The target is a DUF4440 domain-containing protein from Burkholderiaceae, and the sequence used here may be just one domain of it. The site is a surface of beta strands, mixing hydrophobic and polar side chains, together with the loops at their edges. Our minibinder is 63 residues long and lays two helices across it.

Target sequence: MQEDFQQAVEAIERVRCEATLGDDWTTLAQIFSNELAFVHSTGYVHDKIGYLDFLRTRVKTLRISRPASPTCKIMRGGVLVFGPIDQQMERRADAGIVNVSGWTTQLWTRNDNAWKLIHQQSTRRSE

Starting binder: SRLDEIENAAAFLRWFASEMLELIRDSDSPDERRAFIENYRIVREIYADKLARYRALIEEQEQ

Here is the predicted structure of the unmutated complex.
Amino acid sequence: MQEDFQQAVEAIERVRCEATLGDDWTTLAQIFSNELAFVHSTGYVHDKIGYLDFLRTRVKTLRISRPASPTCKIMRGGVLVFGPIDQQMERRADAGIVNVSGWTTQLWTRNDNAWKLIHQQSTRRSE
Amino acid sequence: SRLDEIENAAAFLRWFASEMLELIRDSDSPDERRAFIENYRIVREIYADKLARYRALIEEQEQ
């Protein structure tokens, strides 16, 4: 039961990363909860529409990798995912490259047999 | 998918904040602990905002 939730969330997180890399806004909109809060490492907070606009107009994500397997904590109806992430992005305005080494903290909820991301927070990671 | 989503999100974020306190207490990594502390503070703010919005929607419906 709990391992089924973990495997499902790991699969949908891979889909989220692939959709982000591929500019697949439709898939991202299906994955994001209408209550999404996306917290950037600067502390700025986007809701679902704001984050989709950010991805569409401000940055192109070039690469996402996770240097270690995330920790998952499972509860009835949801999963907490925490772990390190490396991202490379290109600013759409000037093609400048941004590399981020961070921690992501995610909350996934299950809604009518579909997993939805309701919270993602990025924090800068020191090496 | 309206008030229920907000109520569920608030409950889930409250649980999440509680889990962050455990992770902060148990972490041996300064980087991880710092990340958990930052997450804890922001999640509490988001949780408070979602609850306030939930209460406002209920009050509008009861008018």

All structures here are computed, and each change in binding comes from how a prediction model rates that variant's interface, with nothing measured. Every swap is in the binder, and every mutant is built on and compared with the working design, meaning the best one so far.

Glu38His, in helix 2, is predicted to diminish binding. Glu38 hydrogen bonds to the target's Thr123, while its backbone bonds to the target's Gln121. Histidine replaces a flexible acid with a rigid, mostly neutral ring, which may suit this polar spot less well. The mutant can't be placed on the target with confidence, so that remains a guess. Glu38 stays.

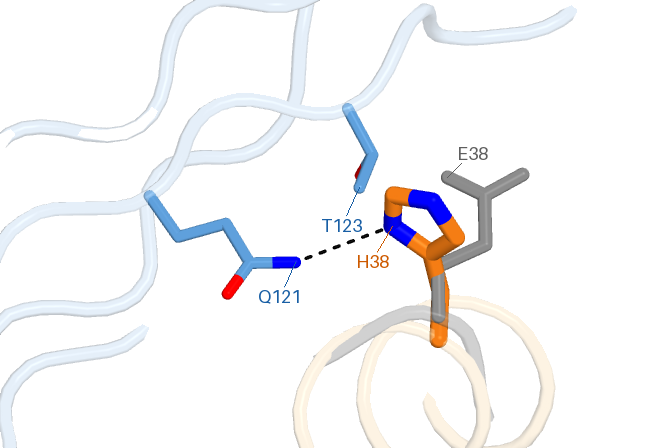
Glu38His beside the target's Gln121 and Thr123, with the old side chain in gray, the new one in orange and target residues in blue. In every panel, a dashed line is a polar contact in that particular model; a bond that most other predictions lack is treated as absent in the text.

With Lys50Ala, further along helix 2, predicted binding diminishes sharply. Lys50 forms a salt bridge with Glu35 in a target loop and also hydrogen bonds to that residue's backbone. Alanine has neither the reach nor the charge for this. No reliable binding arrangement emerges, but losing an anchor at this end of the site is a reasonable explanation, and the lysine is kept.

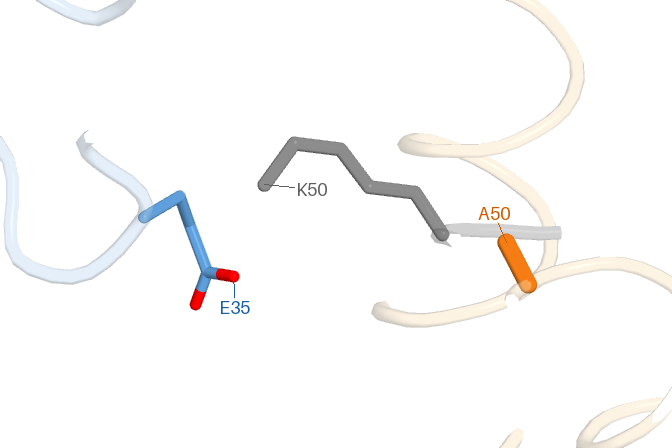
Lys50Ala shown with the target's Glu35.

Met20Leu, in helix 1, is predicted to boost binding substantially. Met20 rests against the target's Leu80, yet the leucine makes no consistent target contact. Elsewhere, the binder's Phe16 gains the target's His119 and its Asp31 picks up a hydrogen bond to the target's Trp103. The binder's Phe12 lets go of the target's Leu107 and Ile118, and its Ala35 leaves the target's Phe82.

The benefit therefore looks indirect: a shorter, branched side chain may let the neighbors settle better, though the contacts don't establish that. This mutant becomes the working design.

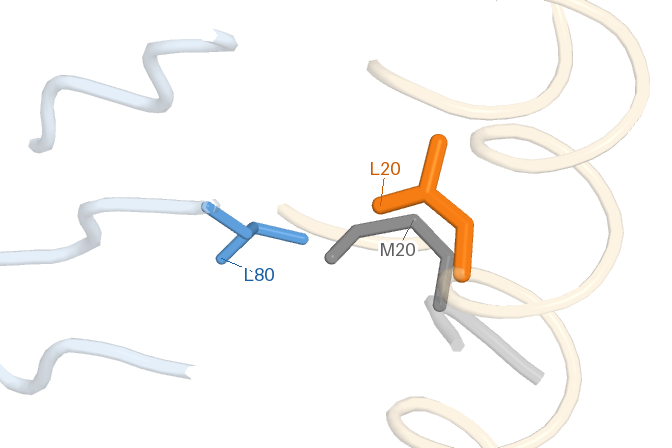
Met20Leu next to the target's Leu80.

Asn39Gly brings a large drop in predicted binding. Asn39, in the middle of helix 2, hydrogen bonds to the target's Thr105 and lies against both that residue and Gln121. Glycine removes the side chain altogether and tends to destabilize helices. Either could matter, and the modelled complex is too uncertain to tell them apart. The swap is dropped.

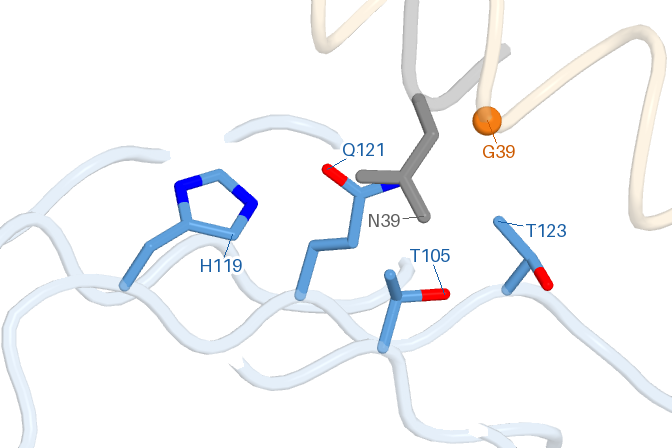
Asn39Gly with the target's Thr105, His119, Gln121 and Thr123.

Asn39Phe is also predicted to diminish binding heavily. The ring reaches the target's Leu80, Thr105, Leu107 and His119, and the backbone bonds to Gln121, but the hydrogen bond to Thr105 is gone. The whole binder shifts, with its Phe16 leaving the target's Thr105 and its Ala9 leaving the target's Glu35. I read this as a bulky group forcing its way into a spot suited to a small polar one, so touching more of the target doesn't mean a better fit. Asn39 remains for now.

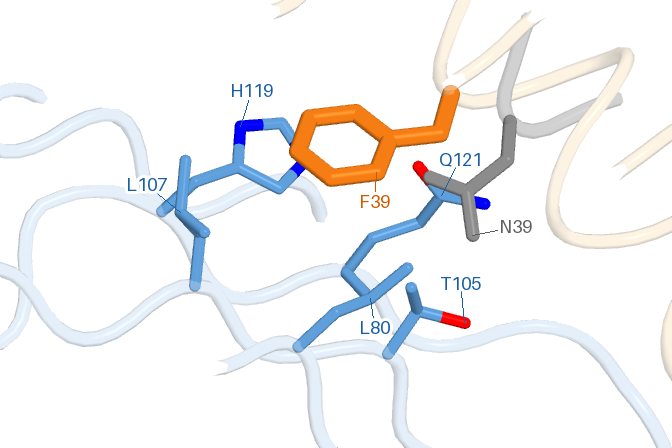
Asn39Phe among the target's Leu80, Thr105, Leu107, His119 and Gln121.

For Glu5Arg/Asn39Gln, the prediction is greatly diminished binding. Glu5, early in helix 1, sits near the like charge of the target's Glu35, so arginine could in principle turn repulsion into attraction. Glutamine keeps the amide of Asn39 but extends it by one carbon, possibly too far for the bond to the target's Thr105. With no trustworthy placement and both swaps made together, neither can be singled out. Neither is carried forward.

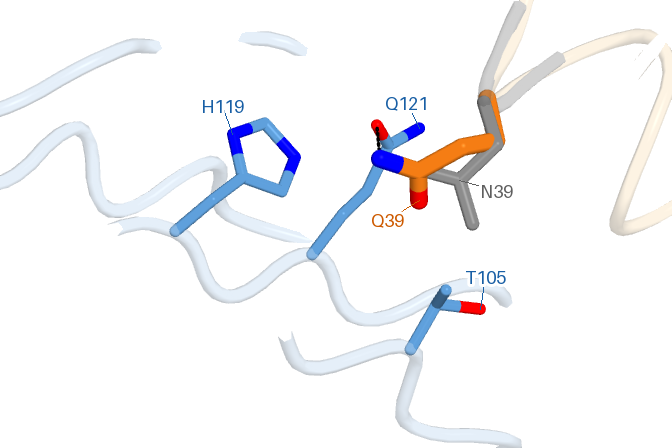
The Asn39Gln swap with the target's Thr105, His119 and Gln121.

Glu38Thr is predicted to diminish binding by a wide margin. Threonine still touches the target's Thr123, as the glutamate does in the working design, but the backbone hydrogen bond to the target's Gln121 disappears. The binder's Asp31 also loses its hydrogen bonds to the target's Trp103 and Ser126 backbone, and its Arg34 loses the bond to the target's Arg124 backbone.

Threonine is short, beta-branched and a poorer helix former. Taken with the histidine result, this suggests that the longer, flexible glutamate helps seat the start of helix 2, and it stays.

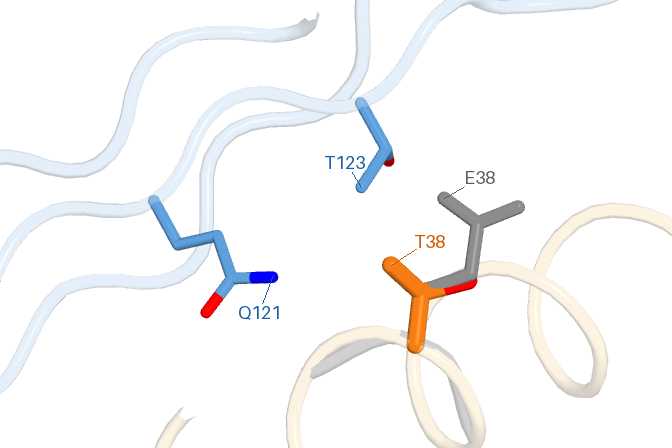
Glu38Thr beside the target's Gln121 and Thr123.

Ser29Arg, in the loop between the binder's helices, diminishes predicted binding. The serine only grazes the target's Glu127. Arginine might be expected to pair with that acid, but it merely brushes the target's Trp103. These faint contacts don't explain the loss, and Ser29 is retained.

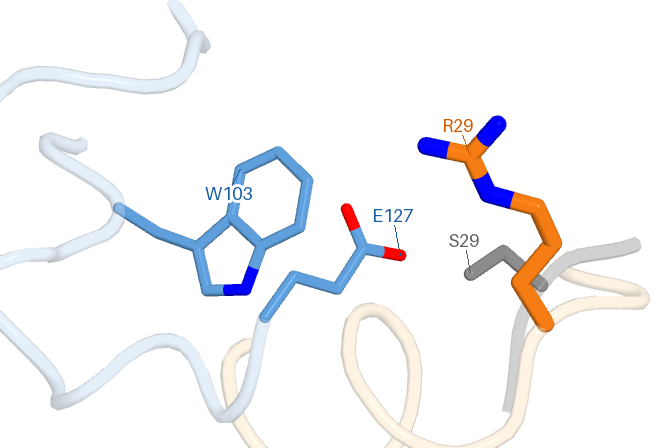
Ser29Arg with the target's Trp103 and Glu127.

A boost in binding is predicted for Trp15Phe, in helix 1. Both rings lie against Arg76 in a target loop, so the direct contact is preserved. The difference shows up a helical turn away, where the binder's Phe12 gains contact with the target's Met75, Gly78 and Leu107. The smaller ring may allow this stretch of helix to sit closer to the target. Phe15 joins Leu20 in the working design.

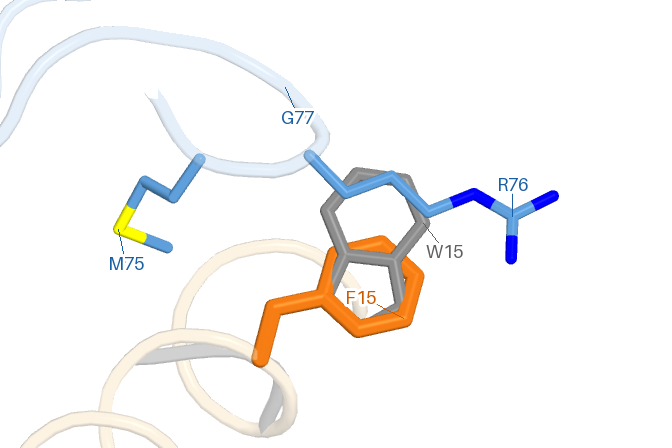
Trp15Phe near the target's Met75, Arg76 and Gly77.

Phe12Val/Asn39Ser, with one swap in each helix, is predicted to boost binding. Phe12 spreads over the target's Met75, Gly77, Gly78, Leu107, Trp108, Thr109 and Ile118, whereas valine touches only Gly77 and Leu107. Serine keeps the hydrogen bond and close fit to the target's Thr105, while giving up the asparagine's bond to His119 and contact with Gln121.

Meanwhile, the binder's Phe16, Asp31 and Ala35 gain packing against the target's Met75, Trp103 and Phe82, respectively. Trimming both side chains may let the helices bed down better, though neither swap can be credited alone. Both enter the working design.

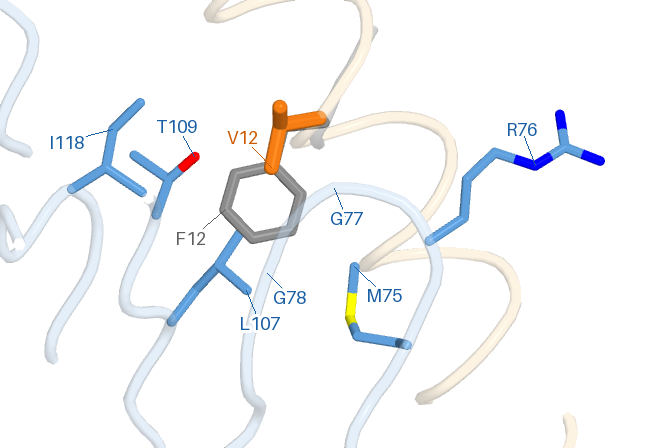
The Phe12Val swap with the target's Met75, Arg76, Gly77, Gly78, Leu107, Thr109 and Ile118.

Predicted binding diminishes steeply with Leu20Tyr. Leu20 only just reaches the target's Leu80 and Thr105, while tyrosine presses onto Leu80 and Leu107. The binder's Phe16 then loses the target's Leu80 and Thr105, and its Val12 moves from the target's Leu107 to Thr109 and Ile118. The new ring seems to compete with Phe16 for the same patch, and a new hydrogen bond from the binder's Glu5 to the target's Asn34 doesn't compensate. Leu20 stays.

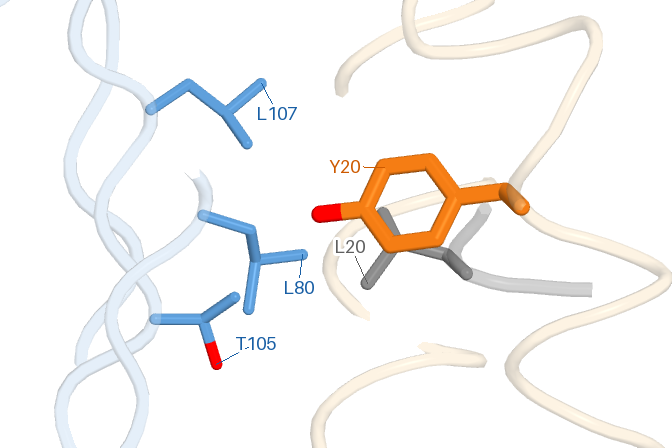
Leu20Tyr with the target's Leu80, Thr105 and Leu107.

Leu20Phe is predicted to diminish binding too, though less severely. This ring covers the target's Leu80, Thr105 and Leu107, and again the binder's Phe16 is displaced from the first two and its Val12 from the third. That points to ring bulk as the shared problem, with tyrosine's hydroxyl perhaps adding a penalty on a largely greasy surface. The working design keeps its leucine.

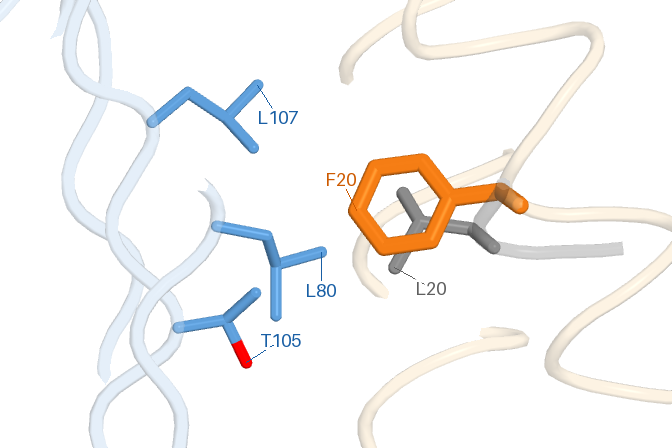
Leu20Phe with the target's Leu80, Thr105 and Leu107.

Ala35Gly/Ile46Leu, both in helix 2, gives a large predicted loss of binding. The binder's Ala35 nestles against the target's Phe82, Trp103 and Thr123, whereas glycine only skims Thr105, Gln121 and Thr123. Leucine at 46 touches the target's Ala37 just as isoleucine does. In helix 1, Val12 and Phe16 again lose their hold on the target's Leu107, Leu80 and Thr105.

I suspect the glycine, which removes a well-placed methyl group and can loosen the helix, but the paired swaps can't prove it. Both are discarded.

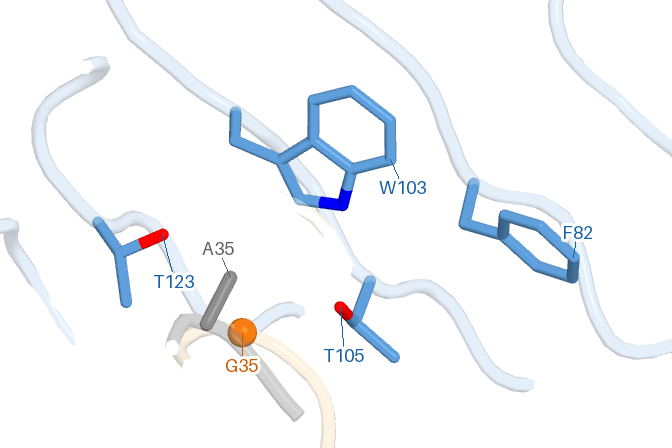
The Ala35Gly swap with the target's Phe82, Trp103, Thr105 and Thr123.

Lys50Gln is predicted to diminish binding. Glutamine still hydrogen bonds to the target's Glu35, but the salt bridge and the bond to its backbone are lost. Farther away, the binder's Asp31 stops packing on the target's Trp103, while its Val12 gains the target's Thr109. Together with the larger drop seen earlier for alanine, this suggests that a neutral polar group does only part of the lysine's job. Lys50 is kept.

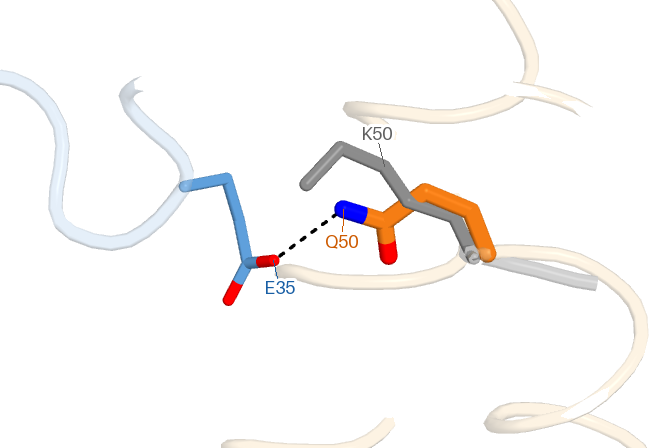
Lys50Gln facing the target's Glu35.

Glu5Gln leaves predicted binding essentially unchanged. It removes the negative charge near the target's Glu35 and adds a hydrogen bond to the target's Asn34. That sounds helpful, but charges at an exposed edge are well screened by water, which may be why it matters so little. The working design keeps Glu5.

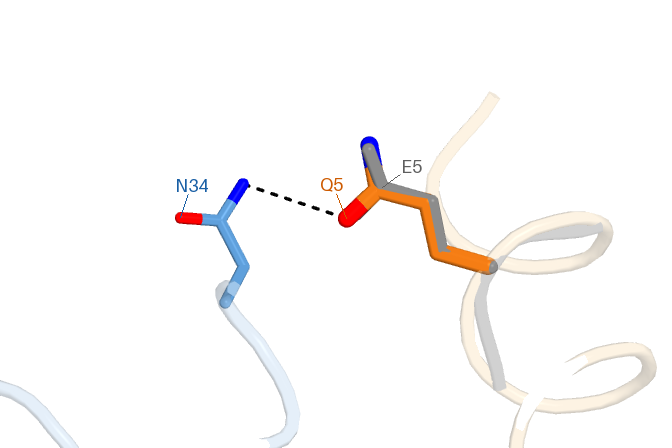
Glu5Gln beside the target's Asn34.

With Glu19Val, in helix 1, binding is predicted to stay about the same. Glu19 forms a salt bridge with the target's Lys73 and leans on Met75. Valine instead makes nonpolar contact with the target's Lys73, Met75 and Leu80, and the binder's Glu22 loses its own salt bridge to Lys73. The added packing may roughly offset the lost charge pairing, and the swap isn't adopted.

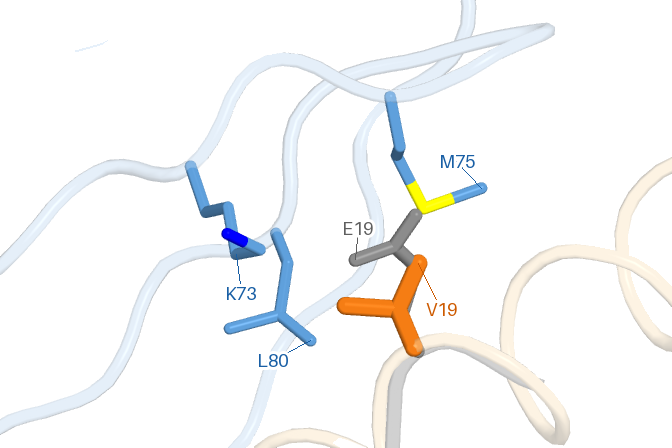
Glu19Val with the target's Lys73, Met75 and Leu80.

Phe15His makes no appreciable difference to predicted binding. Histidine lies against the target's Arg76 just as phenylalanine does. Since tryptophan fares less well here, ring size may matter more than hydrophobicity. Phe15 stays.

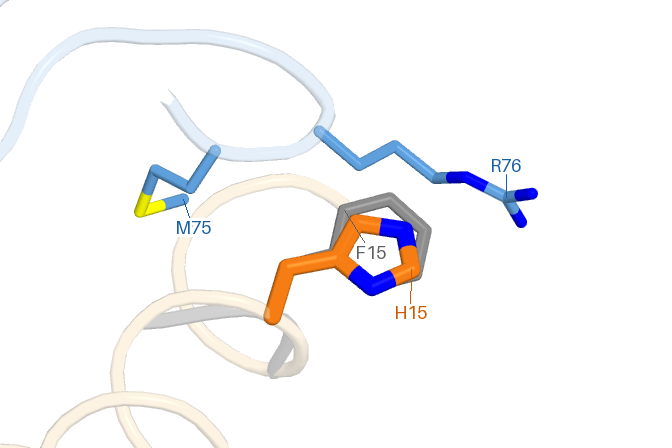
Phe15His near the target's Met75 and Arg76.

The best design overall is therefore Phe12Val/Trp15Phe/Met20Leu/Asn39Ser. It is predicted to bind far better than the starting binder, and its interface is modelled with confidence.

Final binder: SRLDEIENAAAVLRFFASELLELIRDSDSPDERRAFIESYRIVREIYADKLARYRALIEEQEQ

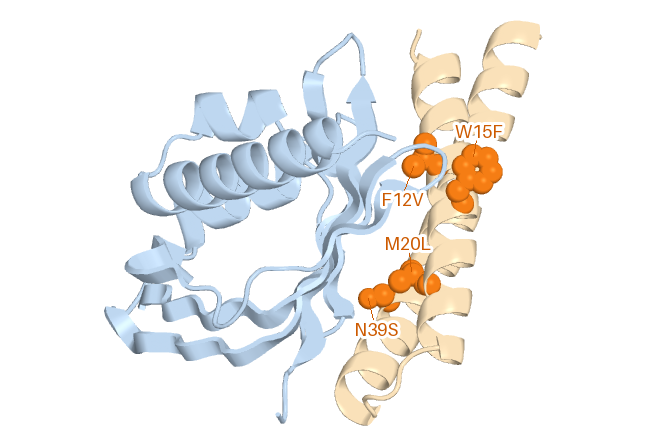
The whole final complex, with the target in pale blue, the binder in pale orange and the side chains that differ from the start as orange spheres.

On helix 1, the predictions favor one large hydrophobic side chain, Phe16, spread over the target's Met75, Leu80, Thr105, Leu107 and His119, with modest neighbors that leave it room. That means leucine at binder position 20 and a single ring at 15, against the target's Arg76. Valine works at 12, at least alongside Ser39. Positions 5 and 19 look more forgiving.

On helix 2, they favor a small polar residue at 39 that hydrogen bonds to the target's Thr105, glutamate at 38 by the target's Gln121, and probably alanine at 35 against the target's Phe82 and Trp103. Charged residues hold the ends in the model, with Asp31 bonding to the target's Trp103 and Ser126, and Lys50 and Arg53 pairing with the target's Glu35. The things to avoid are aromatic bulk at 20 or 39, glycine in the binding face of helix 2, histidine or threonine at 38, and loss of the positive charge at 50.